Substitutions in an antibody Fv against a bacterial cytoplasmic protein

The target is a cytoplasmic protein from Pseudomonadota, and the sequence used here may be a single domain of it.

Target sequence: MAAQDQMPTMDKNNLYREEVYTDLKVGTIRVLHPVQSDGSPDPSRPTRFVGSAQLLTPEGTVPISFEIEAANLQEAVERYAEAAKKGVEEFARQVAELRRELATSIVAARPEDLQKLGGKPPTGGSGAPGGAGGGGIILP

Starting Fv: VH: QVQLVESGGGLVKPGGSLRLSCVSSGFTFSESLMSWVRQAPGGGLEWVANINNLLGLTYYVDSVKGRFTSSRDNTKNSLFLQLNSLRAEDTGIYYCTRISSEYDNWGQGTLVTVSS VL: DVVLTQSPLSLPVILGQPASISCRSSQSLLDINGNSSLNWFQQRPGQSPRRLIYKVSNRDSGVPERFSGSGSGTDFTLEISRVEAEDVGIYYCMQEDILSITFGQGTKVEIK

The site combines a strand and loop, running from target Ala53 to Glu59, with a helical face that includes Tyr80, Val88, Ala92 and Arg99. Numbering is sequential along each chain, without an antibody numbering scheme. Binder residues carry a VH or VL prefix, and all others belong to the target. Every structure and outcome here is a computed prediction, untested by experiment. Each round modifies the baseline, the best design up to that point.

1. VH Ser32→Asn/VH Leu57→Ile/VH Ser101→Arg/VL Asp97→Ile, placed in the starting Fv, shifts predicted binding unfavorably. Beforehand, VH Leu57 packs against Lys85 and Val88, VL Asp97 forms a salt bridge with Arg99, VH Ser32 grazes Leu56, and VH Ser101 grazes Pro58 and Glu59. The variant cannot be placed reliably, so its contacts are unknown. Arginine may be too bulky beside the target loop, but no single substitution can be blamed. The baseline stays.

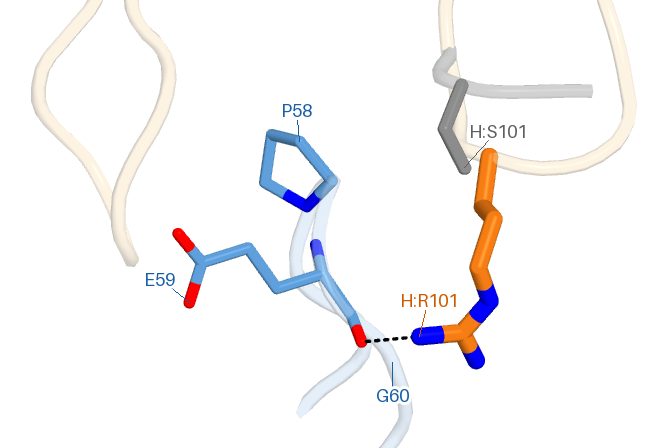
VH Ser101→Arg beside target Pro58, Glu59 and Gly60, with the old side chain gray, the new one orange and target residues blue, as in all close-ups. These views use one predicted model apiece and draw its polar contacts as dashes; the discussion ignores those that don't recur across predictions.

2. With VH Asn53→Lys, predicted binding suffers badly. The asparagine, in CDR-H2, packs against Leu56, while the lysine variant has no dependable pose. A long, charged side chain probably fits poorly where a compact, neutral one rests on a hydrophobic residue. The asparagine is kept.

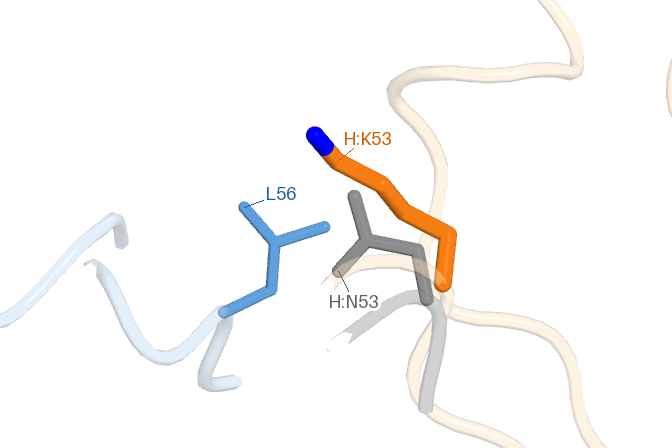
VH Asn53→Lys next to target Leu56.

3. Incorporating VH Asn53→His/VH Ser100→Glu/VL Ile32→Ser/VL Asp97→Met is predicted to reduce affinity sharply. In the baseline these positions pack on Leu56, brush Pro58, pack on Leu117 and pair with Arg99, respectively. Again no trustworthy pose emerges. A second larger residue at VH 53 is consistent with limited room there, although the accompanying substitutions could equally be responsible. None is retained.

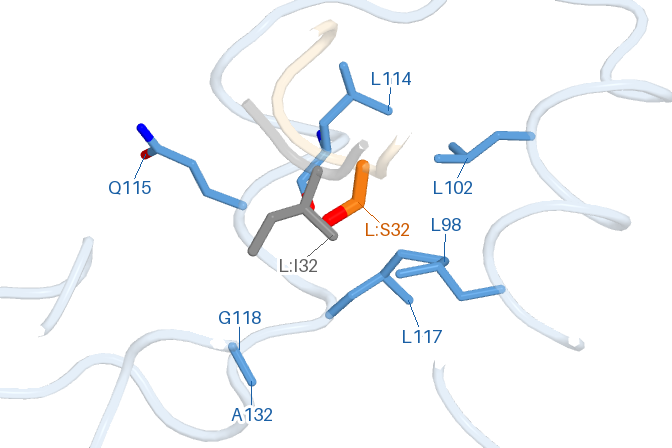
VL Ile32→Ser, with the variant laid onto the earlier design's pose, among target residues including Leu98, Leu102 and Leu117.

4. I read VL Gln95→Val as a gain for predicted binding. The glutamine, in CDR-L3, only skims Arg99, and the valine makes no persistent target contact. Elsewhere, VH Ser101 gains a hydrogen bond to the Pro58 backbone. The effect may be indirect, through the way the binder loops settle, since local contacts do not explain it. This variant becomes the baseline.

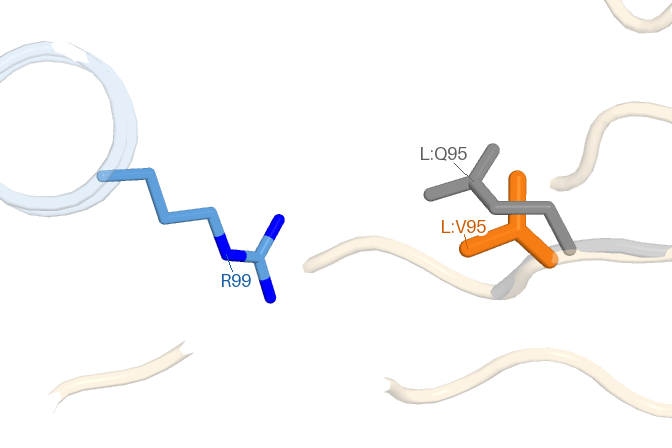
VL Gln95→Val near target Arg99.

5. VH Tyr59→Glu, placed in the baseline, moves predicted binding in the wrong direction. The tyrosine packs against Glu89 on the helix, whereas the glutamate holds no steady contact. The pose shifts: VH Leu55 leaves Val26 and Tyr80, and VH Leu54 trades Ala53 for Gln54 and Leu56. Losing the ring's broad packing surface likely unsettles CDR-H2, and a negative charge near Glu89 may add to the cost. The tyrosine stays.

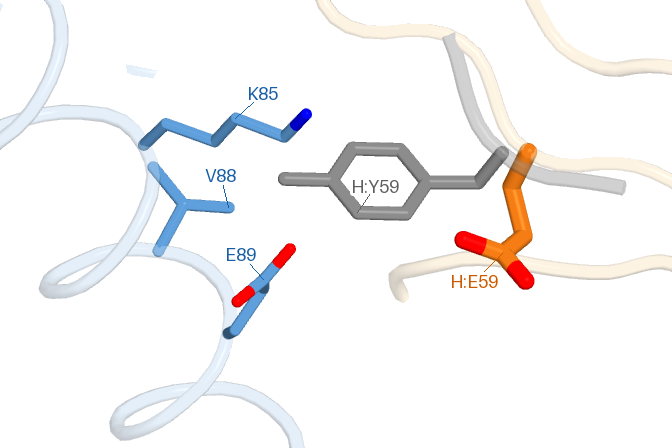
VH Tyr59→Glu beside target Lys85, Val88 and Glu89.

6. For VH Leu33→Met/VH Tyr59→Arg/VL Asp31→Val/VL Asp97→Tyr, computed binding falls steeply. The original residues pack on Pro58, pack on Glu89, graze Leu102 and form the Arg99 salt bridge, respectively. The variant's placement is too uncertain to give contacts. Arginine could in principle pair with Glu89, but any such benefit fails to rescue this combination, and the baseline holds.

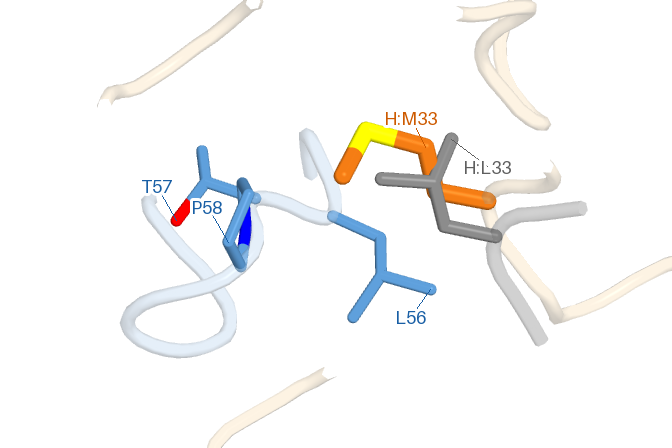
VH Leu33→Met beside target Leu56, Thr57 and Pro58.

7. Incorporating VL Glu96→Trp is expected to boost affinity. The glutamate packs on Pro58 and, in the starting model, lies close to the like charge of Glu59. Tryptophan packs on both and hydrogen-bonds to Glu59, while VL Ile98 gains packing on Val95. The indole plausibly suits this loop because it removes a repelling charge, offers proline a flat face and carries a hydrogen-bond donor. It joins VL Val95 in the baseline.

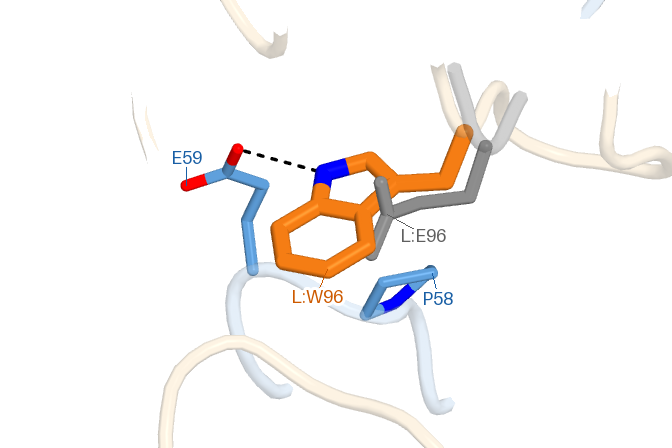
VL Glu96→Trp against target Pro58 and Glu59.

8. As modelled, VH Asn52→Asp/VL Ile32→Ser/VL Asn35→Phe/VL Trp96→Met is a large loss for binding. VH Asp52 lacks the asparagine's hydrogen bond to the Leu56 backbone, perhaps because a carboxylate cannot donate one. VL Met96 keeps Pro58 but loses Glu59. VL 32 remains peripheral, and neither residue at VL 35 steadily touches the target. The pose shifts, costing VH Asn53 and VH Leu54 their packing on Leu56 and Leu55, and VH Ser101 a hydrogen bond to Pro58. The set is discarded.

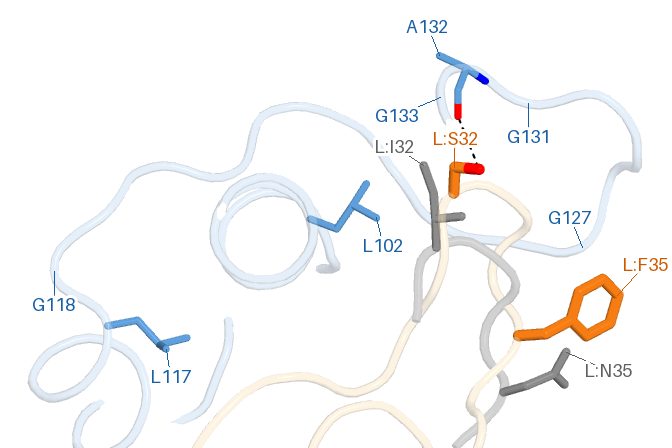
VL Ile32→Ser and VL Asn35→Phe, shown with target residues including Leu102, Leu117 and Gly118.

9. VH Leu54→Ile/VH Ser101→Gly/VL Asp31→Ile/VL Ile32→Val, added to the baseline, shifts predicted binding strongly downward. VH Leu54 packs on Ala53 and Leu55, but isoleucine, which branches closer to the backbone, merely brushes Val26. VH Gly101 keeps the backbone-to-backbone hydrogen bond with Pro58 and loses the one made by the serine hydroxyl. The CDR-L1 positions have little contact before or after. In the altered pose, VH Asn53 leaves Leu56 and VL Trp96 leaves Glu59. The VH changes look the likelier causes, though neither is isolated. Nothing carries forward.

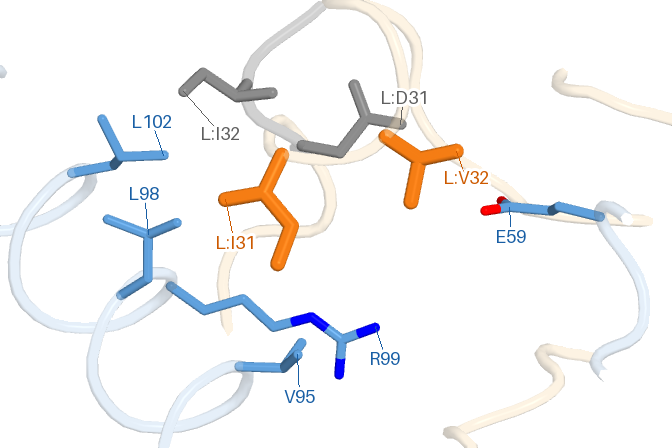
VL Ile32→Val and VL Asp31→Ile, with the old binder laid onto the new pose, near target Glu59, Val95, Leu98, Arg99 and Leu102.

10. In the case of VL Leu29→Phe/VL Asp31→Ser/VL Lys55→Glu/VL Asp97→Tyr, predicted binding suffers. VL Lys55 forms a salt bridge with Glu59, and the glutamate puts a like charge there instead. VL Tyr97 gives up the Arg99 salt bridge, while VL Ser31 makes only a glancing contact. The pose moves and VL Trp96 loses its hydrogen bond to Glu59. New packing of VL Phe29 on Arg99 and VH Leu33 on Thr57 does not compensate. Charge reversal is a plausible contributor, and the baseline is unchanged.

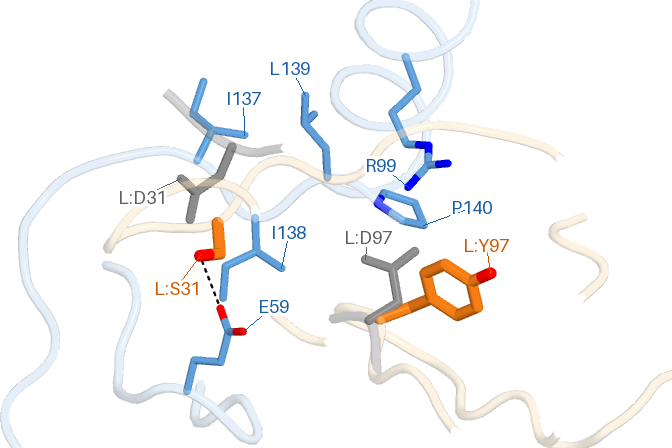
VL Asp97→Tyr and VL Asp31→Ser, with the old binder laid onto the new pose, shown with target residues including Glu59 and Arg99.

11. Incorporating VL Asp97→Glu is predicted to leave affinity about the same. The longer acid only skims Pro58 and Arg99, and the salt bridge disappears. That bridge therefore seems to contribute little, at least while the negative charge remains. The baseline keeps aspartate.

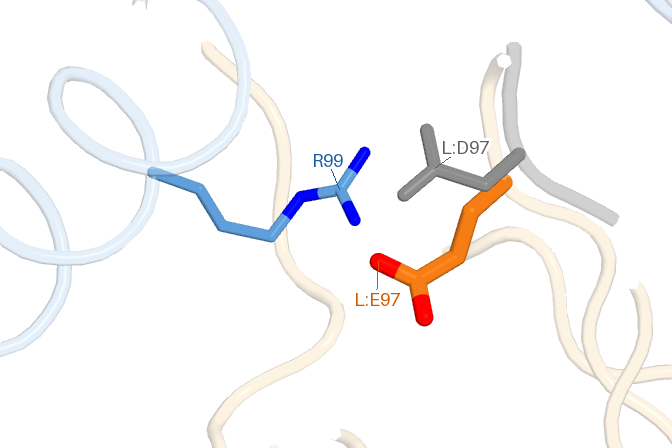
VL Asp97→Glu near target Arg99.

12. I take VH Leu54→Phe/VH Ile99→Leu/VH Ser100→Met/VL Val95→Gln as a predicted gain for binding. VH Phe54 retains Ala53 and Leu55 and also reaches Ile64, Tyr80, Ala84 and Val88, apparently filling a hydrophobic pocket between strands and helix. VH Met100 adds Leu56 to the serine's Pro58 contact. VH 99 still just grazes Pro58, and VL 95 returns to its starting glutamine, skimming Arg99. VH Ser101 gains a hydrogen bond to Glu59, while the VL Asp97 salt bridge and the packing of VL Trp96 on Glu59 are lost. Added hydrophobic burial is the likely explanation, but the credit cannot be divided. All four enter the baseline.

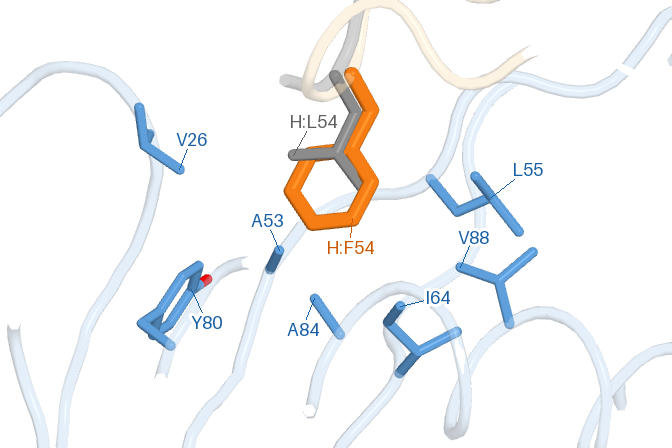
VH Leu54→Phe among target Val26, Ala53, Leu55, Ile64, Tyr80, Ala84 and Val88.

13. VH Ser32→Thr, placed in the baseline, leaves predicted binding roughly where it was. Either residue lightly touches Leu56, so the extra methyl seems to find little to do. Around Glu59, the VH Ser101 hydrogen bond and VL Lys55 salt bridge lapse, VL Trp96 resumes packing and VL Asp31 brings a like charge close, with no clear net effect. Serine stays.

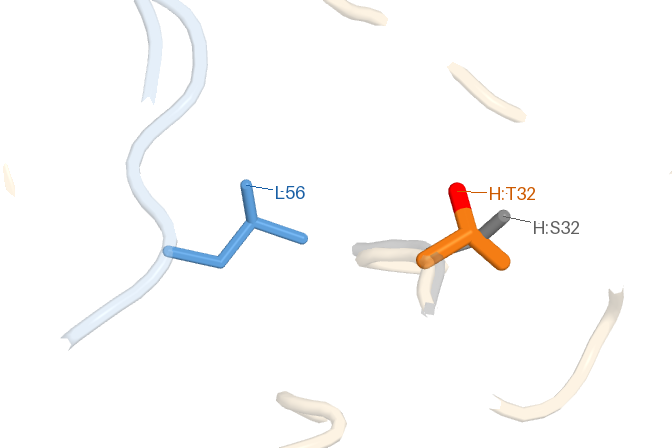
VH Ser32→Thr beside target Leu56.

14. With VH Asn52→Asp/VH Phe54→Ile/VH Met100→Gln/VL Trp96→Met, modelled binding suffers heavily. VH Asp52 again lacks the Leu56 backbone hydrogen bond, and VH Ile54 exchanges the pocket contacts for Val26 alone. VH Gln100 and VL Met96 both keep Pro58 but lose Leu56 and Glu59, respectively. The VH Tyr59 packing and VL Lys55 salt bridge also go. A restored Arg99 salt bridge and new packing of VL Ser37 on Glu59 do not offset these losses, and the baseline stands.

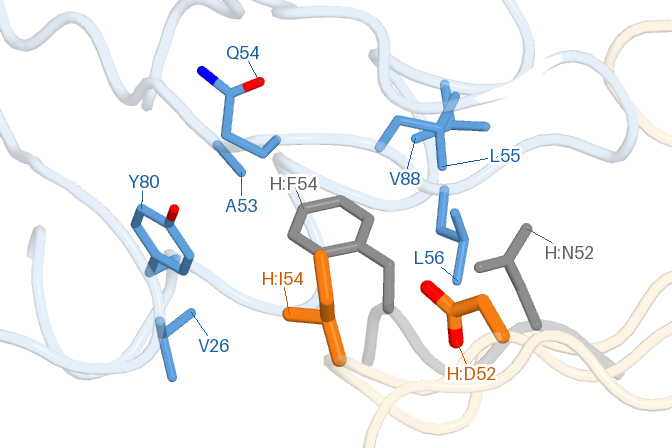
VH Phe54→Ile and VH Asn52→Asp, shown with target residues including Val26, Ala53, Leu55, Leu56, Tyr80 and Val88.

The best design overall comes from round 12. It differs from the start by VH Leu54→Phe/VH Ile99→Leu/VH Ser100→Met/VL Glu96→Trp, has a confidently modelled interface and is predicted to bind far better.

Final Fv: VH: QVQLVESGGGLVKPGGSLRLSCVSSGFTFSESLMSWVRQAPGGGLEWVANINNFLGLTYYVDSVKGRFTSSRDNTKNSLFLQLNSLRAEDTGIYYCTRLMSEYDNWGQGTLVTVSS VL: DVVLTQSPLSLPVILGQPASISCRSSQSLLDINGNSSLNWFQQRPGQSPRRLIYKVSNRDSGVPERFSGSGSGTDFTLEISRVEAEDVGIYYCMQWDILSITFGQGTKVEIK

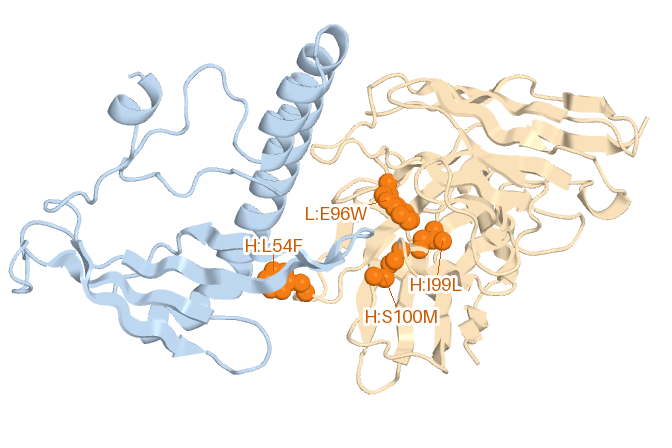
The whole final complex, with the target pale blue, the binder pale orange and side chains that differ from the start as orange spheres.

The predictions favor a binder that grips the target's Leu56–Glu59 stretch while covering the adjoining hydrophobic surface. Around that stretch, they favor a hydrogen-bond donor at VH Asn52, a compact neutral residue at VH Asn53, hydrophobic packing from VH Leu33 and VH Met100, and the small hydroxyl side chain of VH Ser101. Glu59 suits the indole of VL Trp96 and a positive neighbor, VL Lys55. Aromatics are favored at VH 54, in the pocket, and VH 59, against Glu89, while VH Leu55, VH Leu57, VL Ile98 and VL Leu99 supply aliphatic packing along the helix. The Arg99 salt bridge appears dispensable.

Single substitutions argue against lysine at VH 53, glutamate at VH 59 and glutamate at VL 96. Aspartate at VH 52, isoleucine at VH 54, methionine at VL 96 and glutamate at VL 55 also look worth avoiding, though that evidence comes only from combined substitutions.